# Study Guide: Antibody Changes Against a CAP-Gly Domain

The target is a CAP-Gly domain-containing protein from Protostomia.

Target sequence: MSGQGSKAGTLKYRGTTEFAPGDWCGVELDEPVGKNDGSVEGVRYFKCEPKFGLFAPAHKLSKSPSSRRPSTMSDPPAAWICP

Starting antibody Fv (heavy chain HC, light chain LC, each numbered sequentially): VH: QVQLVQSGAEVKKPGSSVKVSCKASGGNIGDFRISWVRQAPGQGLEWMGWIFPNIDATNYAQKFQGRVIITADESSNTAYMELNSLKSEDTAVYYCAKHNAGDSDSDSPYPTRKQEIWGQGTMVTVSS VL: DIVLTQTPLSLPVSLGDQASISCRSSQSVLDGNGNNYFHWYLQKPGQSPKLLIYKESKRASGVPDRFSGSGSGTDFTLKISRVEAEDLGVYFCSQVDQAGNMTFGAGTKLELK

Predicted starting complex, target first:
Amino acid sequence: MSGQGSKAGTLKYRGTTEFAPGDWCGVELDEPVGKNDGSVEGVRYFKCEPKFGLFAPAHKLSKSPSSRRPSTMSDPPAAWICP
Amino acid sequence: QVQLVQSGAEVKKPGSSVKVSCKASGGNIGDFRISWVRQAPGQGLEWMGWIFPNIDATNYAQKFQGRVIITADESSNTAYMELNSLKSEDTAVYYCAKHNAGDSDSDSPYPTRKQEIWGQGTMVTVSS
Amino acid sequence: DIVLTQTPLSLPVSLGDQASISCRSSQSVLDGNGNNYFHWYLQKPGQSPKLLIYKESKRASGVPDRFSGSGSGTDFTLKISRVEAEDLGVYFCSQVDQAGNMTFGAGTKLELK
């Protein structure tokens, strides 16, 4: 617990699920440190490679702070931080 | 073939705790939803809670909230149920069970018959 | 919380009889596809419970076709068309809510007259 870094990834699902009550987010992580492939108990919420998918309660996710704008303007991809 | 083998019978004094183990073989416990169900002598079945490591979640029946701790250790492929502050009313056989939730969804291309796997049960006796 | 009421609590039969066990739920619990999360179990003395019927009417692996389940809404029935000796024991109805919390009925003992 202590000293664990945040897990970063791309939000792929937001809403209710069949596996637990509440509002859930499904994230495709940047590294294979997740728990699934976007499906849980045979229900598909999104698709990713095994071990890249992770679900967390929606209130526990945060959006990455905006990066500094470089002289070449581009929209950085949205990134989400899991606990 | 998945199997669940539970730890042996225990005799406990009131006020103590018990920790029952449920070792899986033929599958990875990290992929299983494992429920704990108990049965007092001559009585019916009573659900205590489940653990589902895949979504990093546990859920406890209201009656046991605050007294039960359900955990899983993927390195030993074993689930645990710990019941604290034991009373004589906690005398029961304790079962672990793996549920096959996947055959109930719409993603299966063919109907398959569900099979649940239950451990053999662990008798816990709480007496003075 | 779900409350399940089984009737009868004891059902004496002769071998070859048809048997019928009822279970009423305090709630209707459907999955996202309209399926009832309602199940039947048989427990023989000294054994773990065994799943017989899941999702109201589907037979579990290895369960003979003399077992059938039916129902709708909050009323569910298990029928055994011709009772055999291996069918004797205690039958439990069960319902699972959308979060996976299980509830069991009090049980029905199927026994010889």
């Amino acid at each position: 617990m202590s000293g664990q870094g945040s897990k970063a990834g791309t939000l792929k699902y937001r809403g209710t699920t069949e596996f637990a009550p509440g509002d859930w987010c499904g994230v495709e992580l940047d590294e294979p440190v997740g728990k699934n492939d976007g499906s849980v108990e045979g229900v598909r919420y999104f698709k990713c490679e095994p071990k890249f998918g992770l679900f967390a309660p929606a209130h526990k996710l945060s959006k990455s702070p905006s990066s500094r704008r470089p002289s070449t303007m581009s929209d950085p991809p949205a990134a989400w931080i899991c606990p | 073939q998945v199997q669940l083998v539970q730890s042996g019978a225990e005799v406990k004094k009131p006020g103590s705790s018990v920790k029952v183990s449920c070792k899986a073989s033929g599958g990875n416990i990290g992929d299983f939803r494992i429920s704990w169900v108990r049965q007092a002598p001559g009585q019916g079945l009573e659900w205590m809670g489940w653990i589902f490591p895949n979504i990093d979640a546990t859920n406890y029946a209201q009656k046991f909230q605050g007294r039960v701790i359900i955990t899983a250790d993927e390195s030993s492929n074993t689930a645990y149920m710990e019941l604290n502050s034991l009373k004589s009313e906690d005398t029961a056989v304790y079962y672990c069970a793996k549920h096959n939730a996947g055959d109930s969804d719409s993603d299966s291309p063919y109907p398959t018959r569900k099979q649940e796997i239950w451990g053999q049960g662990t008798m816990v006796t709480v007496s003075s | 919380d779900i409350v399940l009421t089984q009737t009868p609590l004891s059902l004496p039969v002769s071998l070859g009889d048809q048997a019928s066990i009822s279970c009423r739920s305090s709630q209707s619990v459907l999955d996202g596809n309209g399926n009832n999360y309602f199940h039947w179990y048989l427990q023989k003395p000294g054994q773990s419970p065994k799943l017989l019927i899941y999702k109201e009417s589907k037979r579990a692996s290895g369960v003979p076709d003399r077992f059938s389940g039916s129902g709708s809404g909050t009323d569910f029935t298990l029928k055994i068309s011709r009772v055999e000796a291996e069918d004797l024991g205690v039958y439990f109805c069960s319902q699972v809510d959308q979060a996976g919390n299980m509830t069991f009925g009090a049980g029905t003992k199927l026994e010889l007259k």

Every structure and outcome here is computed, not measured: each effect comes from comparing the interface scores that a structure prediction model gives to two designs.

1. Problem: The first design carries one mutation, HC Phe52Ile, in the second heavy-chain loop (CDR-H2). Where does it land relative to the baseline, which is the starting antibody?
Solution: Below it, by prediction, so the baseline keeps Phe52. Isoleucine is still hydrophobic but is smaller and has no aromatic ring. The model cannot place either antibody on the target with confidence, so there are no reliable contacts to explain the drop.

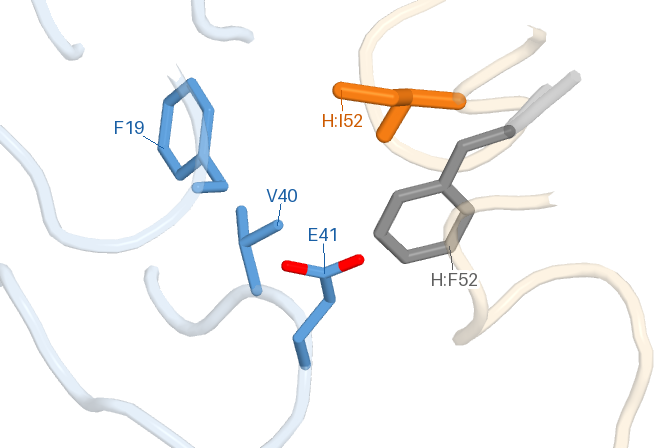
HC Phe52Ile, with the old side chain in gray, the new one in orange and the target's Phe19, Val40 and Glu41 in blue. Only one of the repeated predictions is pictured each time, with dashes for its possible hydrogen bonds; only those that persist from model to model count as bonds in the text.

2. Problem: Two mutations enter together: HC Phe52Tyr in CDR-H2 and HC Gly102Lys in CDR-H3. How do they change affinity for the target?
Solution: They probably lower it, and neither is kept. Tyrosine keeps the ring of Phe52 and adds a hydroxyl, while lysine puts a long, charged side chain where glycine had none. Neither design has a trustworthy pose, and the pair cannot be separated, so the cause stays open.

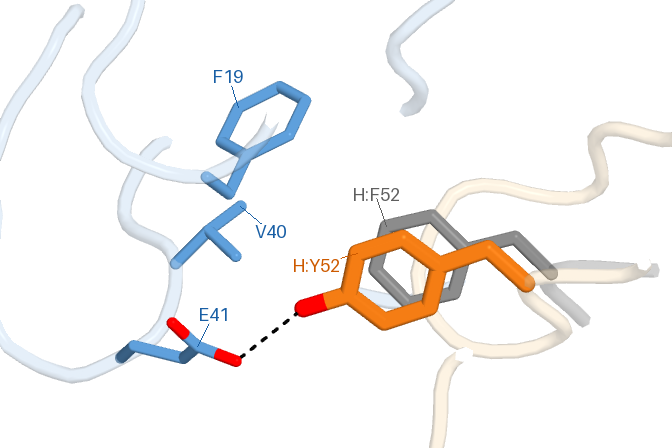
HC Phe52Tyr near the target's Phe19, Val40 and Glu41, with the old binder laid onto the new pose.

3. Problem: HC Asp107Ser removes a negative charge from CDR-H3, and LC Tyr37Phe removes a hydroxyl from CDR-L1. What is the expected binding outcome?
Solution: Probably unchanged binding; the baseline stays as it was. Both mutations trim polar character and leave side chains of similar or smaller size. Without a dependable pose, we cannot tell whether both are neutral or whether one offsets the other.

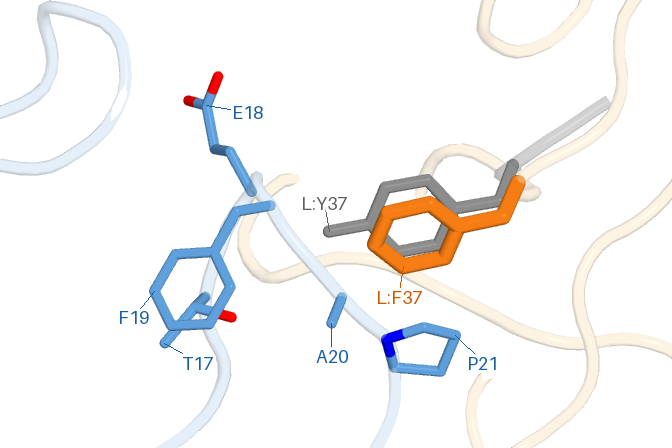
LC Tyr37Phe near the target's Thr17, Glu18, Phe19, Ala20 and Pro21, with the old binder laid onto the new pose.

4. Problem: HC Asn54Trp places a large aromatic side chain in CDR-H2, and HC Asp107His swaps an acid for an imidazole in CDR-H3. What happens to affinity for the target when both are introduced?
Solution: Affinity is predicted to fall, and the baseline keeps Asn54 and Asp107. Tryptophan is far bulkier than asparagine and loses its amide. That may be part of the trouble, but the model settles on no clear binding position, and His107 arrived at the same time.

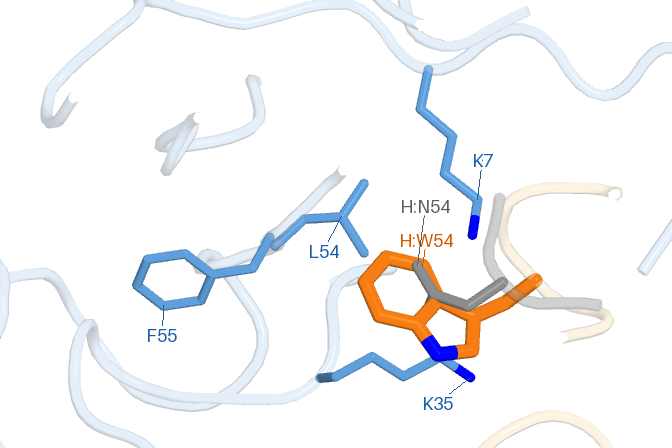
HC Asn54Trp near the target's Lys7, Lys35, Leu54 and Phe55, with the old binder laid onto the new pose.

5. Problem: This design combines HC Phe52Leu in CDR-H2 with HC Ala101Ser and HC Gly102Lys in CDR-H3. Where does it land relative to the baseline?
Solution: On par, according to the model, so none of the three is carried forward. Leucine keeps position 52 hydrophobic without a ring, serine adds a small hydroxyl, and lysine adds charge. The placement is too uncertain to show whether these changes are individually harmless or cancel out.

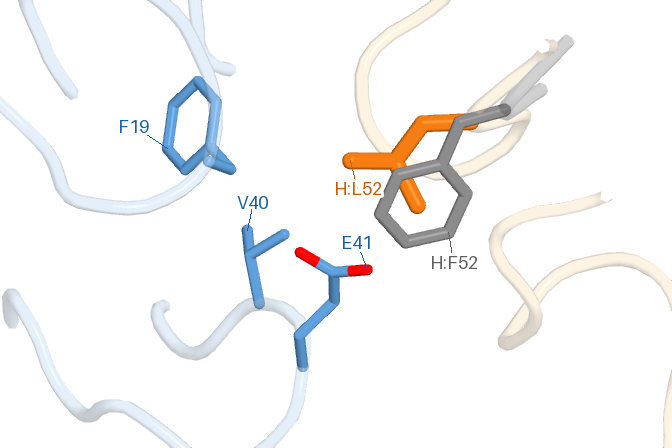
HC Phe52Leu near the target's Phe19, Val40 and Glu41.

6. Problem: HC Ile55Arg replaces a hydrophobic CDR-H2 side chain with a long, positively charged one. How does it change affinity for the target?
Solution: It probably lowers it, and Ile55 stays in the baseline. This mutation is tested alone, so the predicted loss belongs to it. A tentative inference is that position 55 prefers a greasy side chain to a charged one, although no confident contacts are available yet to test the idea.

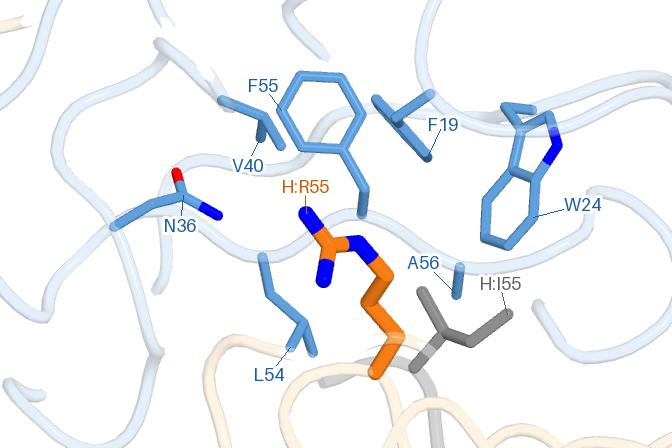
HC Ile55Arg near the target's Phe19, Trp24, Asn36, Val40, Leu54, Phe55 and Ala56, with the old binder laid onto the new pose.

7. Problem: HC Arg33Ile trades a positive charge in CDR-H1 for a hydrophobic side chain, and HC Ala101Ser adds a hydroxyl in CDR-H3. What is the expected binding outcome?
Solution: Probably diminished binding; both mutations are dropped. Losing the charge at position 33 is the larger chemical change, and the target has acidic residues that an arginine could pair with. That is only a possibility here, because the docking remains unresolved and the two mutations came together.

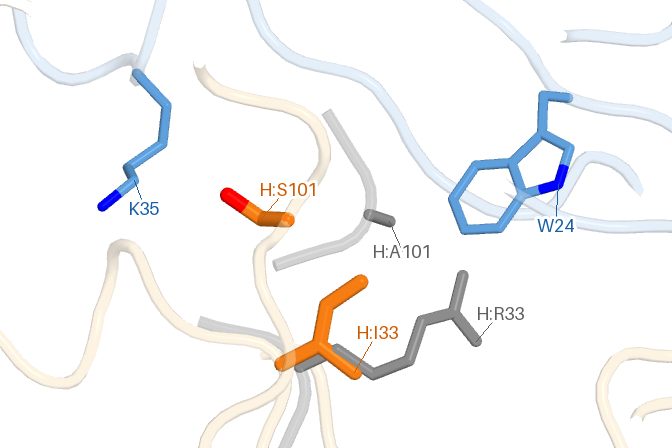
HC Arg33Ile and HC Ala101Ser near the target's Trp24 and Lys35, with the old binder laid onto the new pose.

8. Problem: HC Asn54Gln keeps the amide group in CDR-H2 but makes the side chain one carbon longer. What happens to affinity for the target?
Solution: Affinity is predicted to fall, and Asn54 remains in the baseline. Because this is a single mutation, the result shows that even a conservative change at position 54 can cost something in the model. Why it does so is not visible, as neither design has a reliable pose.

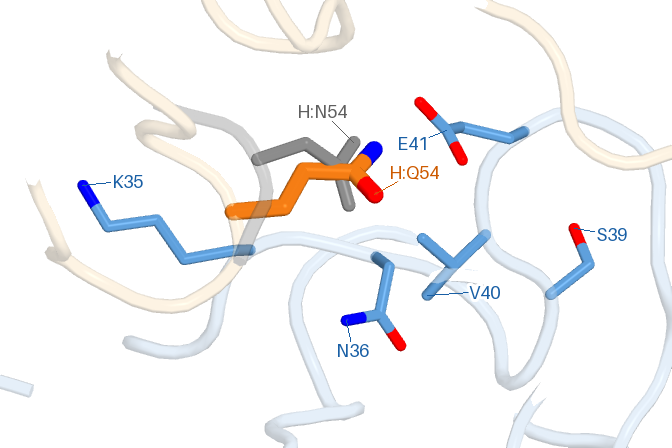
HC Asn54Gln near the target's Lys35, Asn36, Ser39, Val40 and Glu41.

9. Problem: Three neighbors in CDR-H2 change at once: HC Phe52Leu, HC Pro53Thr and HC Asn54Glu. Where does the design land relative to the baseline?
Solution: Level with it, as far as the model can tell, and the baseline is unchanged. The set loses an aromatic ring and a rigid proline, and gains a negative charge. With no firm placement, the contacts cannot say which changes matter, or whether a gain at one position hides a loss at another.

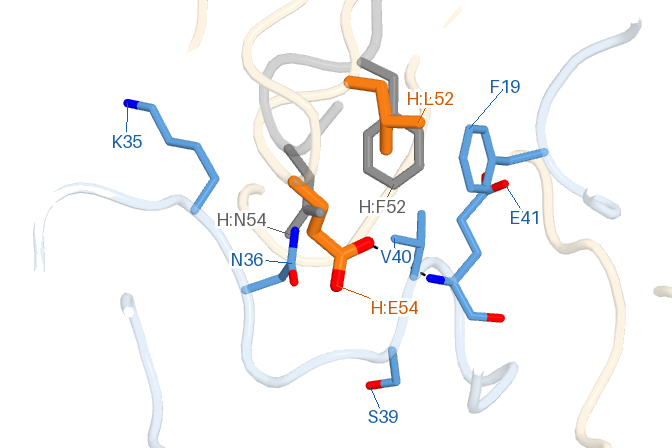
HC Asn54Glu and HC Phe52Leu near the target's Phe19, Lys35, Asn36, Ser39, Val40 and Glu41.

10. Problem: HC Asn54Gln and HC Ile55Thr alter CDR-H2, while HC Asp107Arg reverses a charge in CDR-H3. How does the trio change affinity for the target?
Solution: It probably lowers it, and nothing is carried forward. Gln54 was already predicted to be unfavorable alone, so it may contribute here too. Thr55 is smaller and more polar than isoleucine, but its share, like that of Arg107, cannot be isolated, and the model again offers no secure contacts.

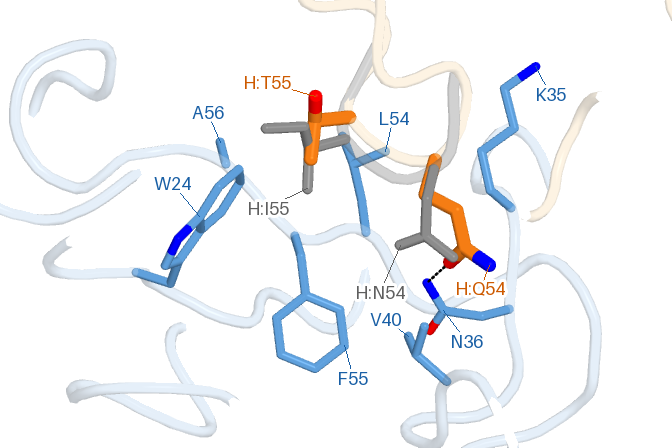
HC Ile55Thr and HC Asn54Gln near the target's Trp24, Lys35, Asn36, Val40, Leu54, Phe55 and Ala56, with the old binder laid onto the new pose.

11. Problem: LC Gln98Arg turns a neutral CDR-L3 side chain into a long, positively charged one. What is the expected binding outcome?
Solution: Probably improved binding, so Arg98 joins the baseline. Gln98 had no dependable contacts; Arg98 now comes into light contact with the target's Thr17, Glu18 and Pro21. As a single mutation it earns the credit, and a plausible inference is that a positive charge suits the neighborhood of acidic Glu18.

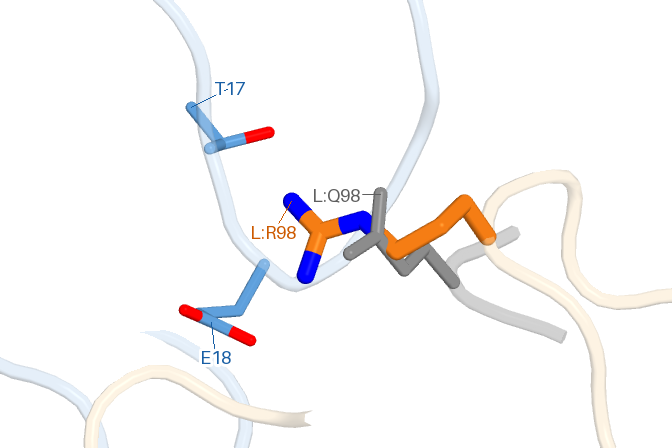
LC Gln98Arg near the target's Thr17 and Glu18.

12. Problem: HC Pro53Leu in CDR-H2 and LC Tyr37Arg in CDR-L1 are added together. What happens to affinity for the target?
Solution: Affinity is predicted to rise, and both mutations enter the baseline. Tyr37 made a hydrogen bond to the target's Glu18; Arg37 makes a salt bridge with it. At position 53, proline and leucine alike only graze the target's Lys35. The new charge pairing is the likelier reason, though the two were not tested apart.

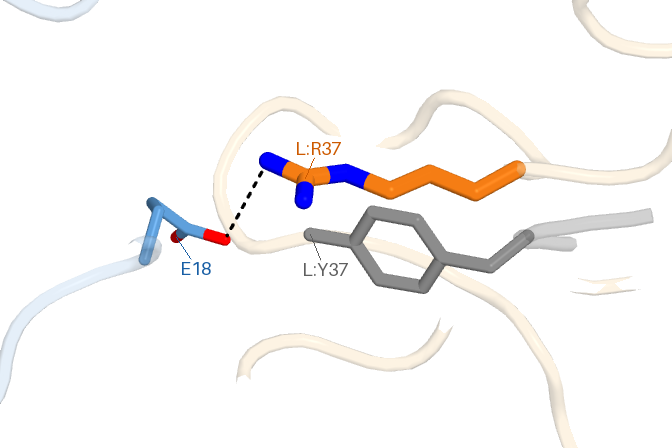
LC Tyr37Arg near the target's Glu18.

13. Problem: HC Pro111Leu replaces a rigid residue in CDR-H3 with a flexible hydrophobic one. Where does the design land relative to the baseline?
Solution: On par, by prediction, so Pro111 stays for now. Neither proline nor leucine holds a lasting contact with the target. That fits a neutral result: a side chain that does little at the interface can often be exchanged without much effect.

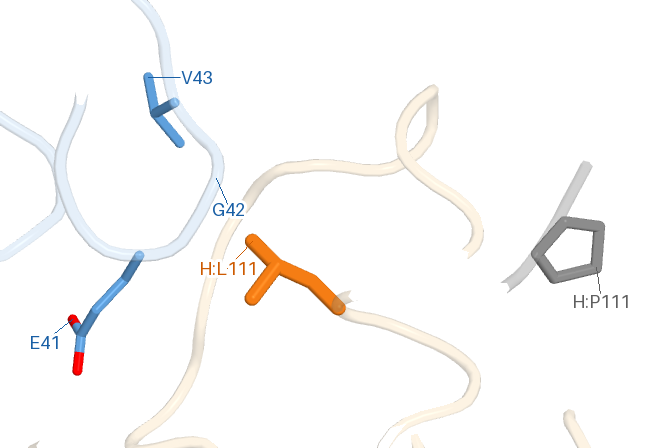
HC Pro111Leu near the target's Glu41, Gly42 and Val43, with the old binder laid onto the new pose.

14. Problem: HC Gly30Val in CDR-H1 is combined with HC Tyr110Lys and HC Pro111Leu in CDR-H3. How does this change affinity for the target?
Solution: It probably raises it, and all three join the baseline. Gly30 made no stable contact, whereas Val30 packs against the target's Lys35. Positions 110 and 111 stay without steady contacts. Elsewhere, HC Asn54 now packs on the target's Val40, and the LC Arg98 side chain hydrogen-bonds to the backbone of Thr17 and Glu18. Val30 may help by adding hydrophobic surface, but the trio cannot be divided.

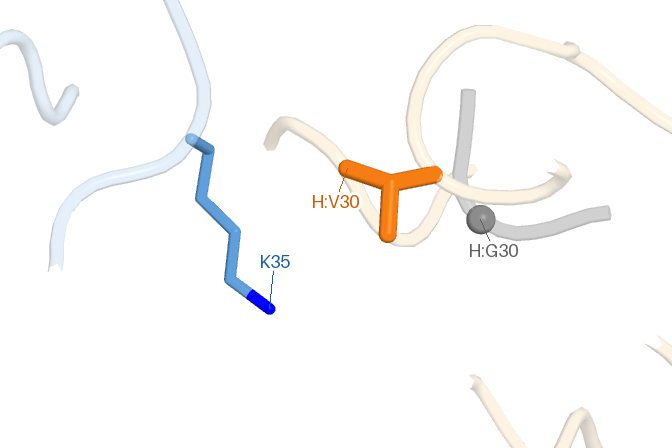
HC Gly30Val near the target's Lys35.

15. Problem: HC Asp31Gly in CDR-H1 is joined by HC Asn54Tyr and HC Ile55Arg in CDR-H2. What is the expected binding outcome?
Solution: Probably much diminished binding; the baseline is untouched. There, Asp31 lightly touches the target's Lys35, Asn54 hydrogen-bonds to Asn36 and packs on Val40, and Ile55 packs on Phe19 and Trp24. In the new design the confident pose is gone. Charging the greasy position 55 probably contributes, since Ile55Arg was also unfavorable alone, but the full loss belongs to the set.

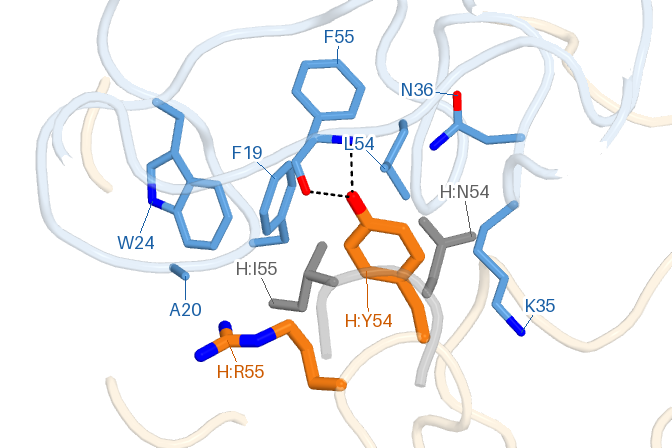
HC Asn54Tyr and HC Ile55Arg near the target's Phe19, Ala20, Trp24, Lys35, Asn36, Leu54 and Phe55.

16. Problem: HC Asn100Ala shortens a CDR-H3 side chain, and LC Gly100Phe adds an aromatic ring in CDR-L3. What happens to affinity for the target?
Solution: Affinity is predicted to rise, and both mutations are kept. LC Gly100 had no steady contact, but Phe100 packs on the target's Phe19, a natural match between aromatic side chains. HC position 100 stays free of steady contacts either way. A salt bridge also appears between HC Glu74 and the target's Lys51. The new ring is a reasonable explanation, not an isolated one.

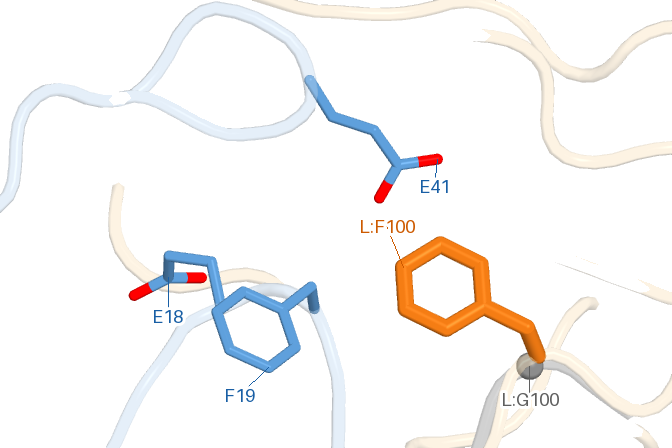
LC Gly100Phe near the target's Glu18, Phe19 and Glu41.

17. Problem: HC Ala57Arg extends a CDR-H2 side chain, and LC Gly32Ser adds a hydroxyl in CDR-L1. Where does the design land relative to the baseline?
Solution: Level with it, in the model's view, so Ala57 and Gly32 stay. Arg57 gains packing on the target's Trp24, where alanine had no steady contact. Meanwhile, the backbone hydrogen bond from Gly32 to the target's Glu18 gives way to a slight touch from Ser32. The gain and the loss may offset each other, though the pair was not split.

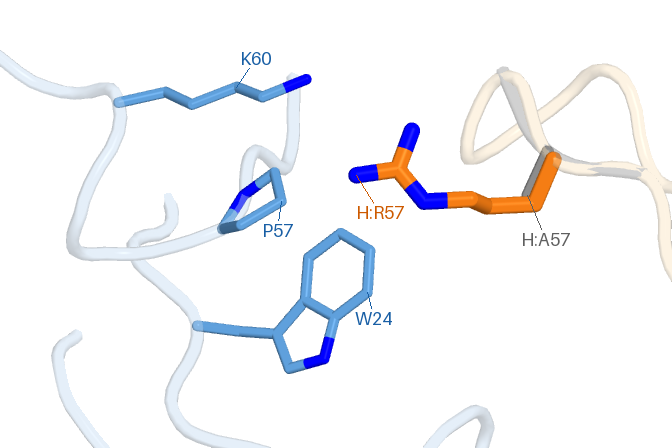
HC Ala57Arg near the target's Trp24, Pro57 and Lys60.

18. Problem: One mutation goes into each heavy-chain loop: HC Arg33Ile in CDR-H1, HC Leu53Trp in CDR-H2 and HC Gly102Tyr in CDR-H3. How do they change affinity for the target?
Solution: They probably lower it by a large margin, and the baseline stands. In it, the Arg33 side chain forms a salt bridge with the target's Glu41 and a hydrogen bond to the backbone of Phe19. Leu53 only brushes Lys35, and Gly102 shares a backbone-to-backbone hydrogen bond with Glu41. The new design has no confident pose. Isoleucine cannot replace arginine's charge, a likely part of the loss, but the three are not separable.

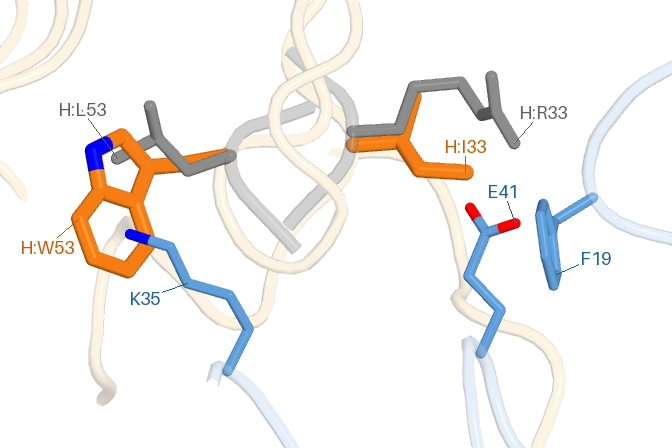
HC Arg33Ile and HC Leu53Trp near the target's Phe19, Lys35 and Glu41, with the variant laid onto the baseline's pose.

The best design overall is the one from problem 16, predicted to be far better than the starting antibody and now with a confident interface. It carries HC Gly30Val, Pro53Leu, Asn100Ala, Tyr110Lys and Pro111Leu, and LC Tyr37Arg, Gln98Arg and Gly100Phe.

Final antibody Fv: VH: QVQLVQSGAEVKKPGSSVKVSCKASGGNIVDFRISWVRQAPGQGLEWMGWIFLNIDATNYAQKFQGRVIITADESSNTAYMELNSLKSEDTAVYYCAKHAAGDSDSDSPKLTRKQEIWGQGTMVTVSS VL: DIVLTQTPLSLPVSLGDQASISCRSSQSVLDGNGNNRFHWYLQKPGQSPKLLIYKESKRASGVPDRFSGSGSGTDFTLKISRVEAEDLGVYFCSQVDRAFNMTFGAGTKLELK

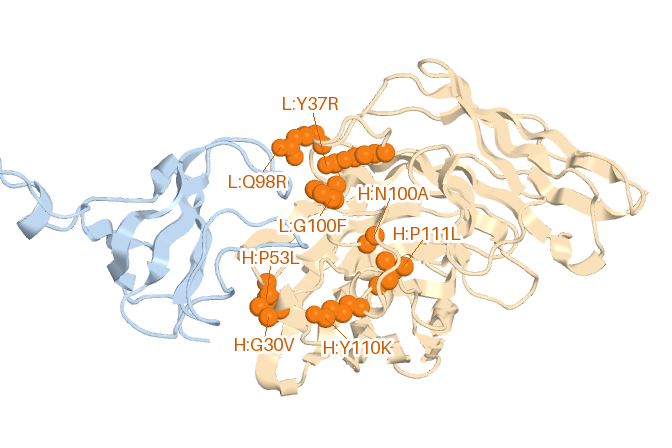
The whole final complex, with the target in pale blue, the binder in pale orange and the side chains that differ from the start as orange spheres.

What does this target want from a binder? The predictions favor positive charge facing its acidic residues. HC Arg33 pairs with Glu41, and both designs that put isoleucine there ranked lower, though always with partners. LC Arg98, which helped alone, reaches the backbone of Thr17 and Glu18. LC Arg37 paired with Glu18 when introduced, but it is not among the main contacts of the final model.

They also favor hydrophobic side chains around Phe19 and Trp24. HC Ile55 packs on both, LC Phe100 packs on Phe19, and LC Ala99 packs on nearby Pro21. Arginine at HC 55 is best avoided, and threonine looks doubtful. HC Phe52 packs on Val40 and Glu41; isoleucine was worse alone, while leucine held level in two combinations, so a ring may not be essential.

HC Asn54 suits Asn36 and Val40. Glutamine was worse alone, and tryptophan and tyrosine appeared only in weaker combinations, but glutamate in a level one. HC Val30 packs on Lys35, and HC Glu74 pairs with Lys51. Glycine at HC 102 and LC 32 contributes through its backbone. Side chains at HC 102 gave mixed results in combination, and serine at LC 32 came out level beside another change, so neither glycine is proven essential. Where a position has no steady contact, such as HC 111, expect little from changing it alone.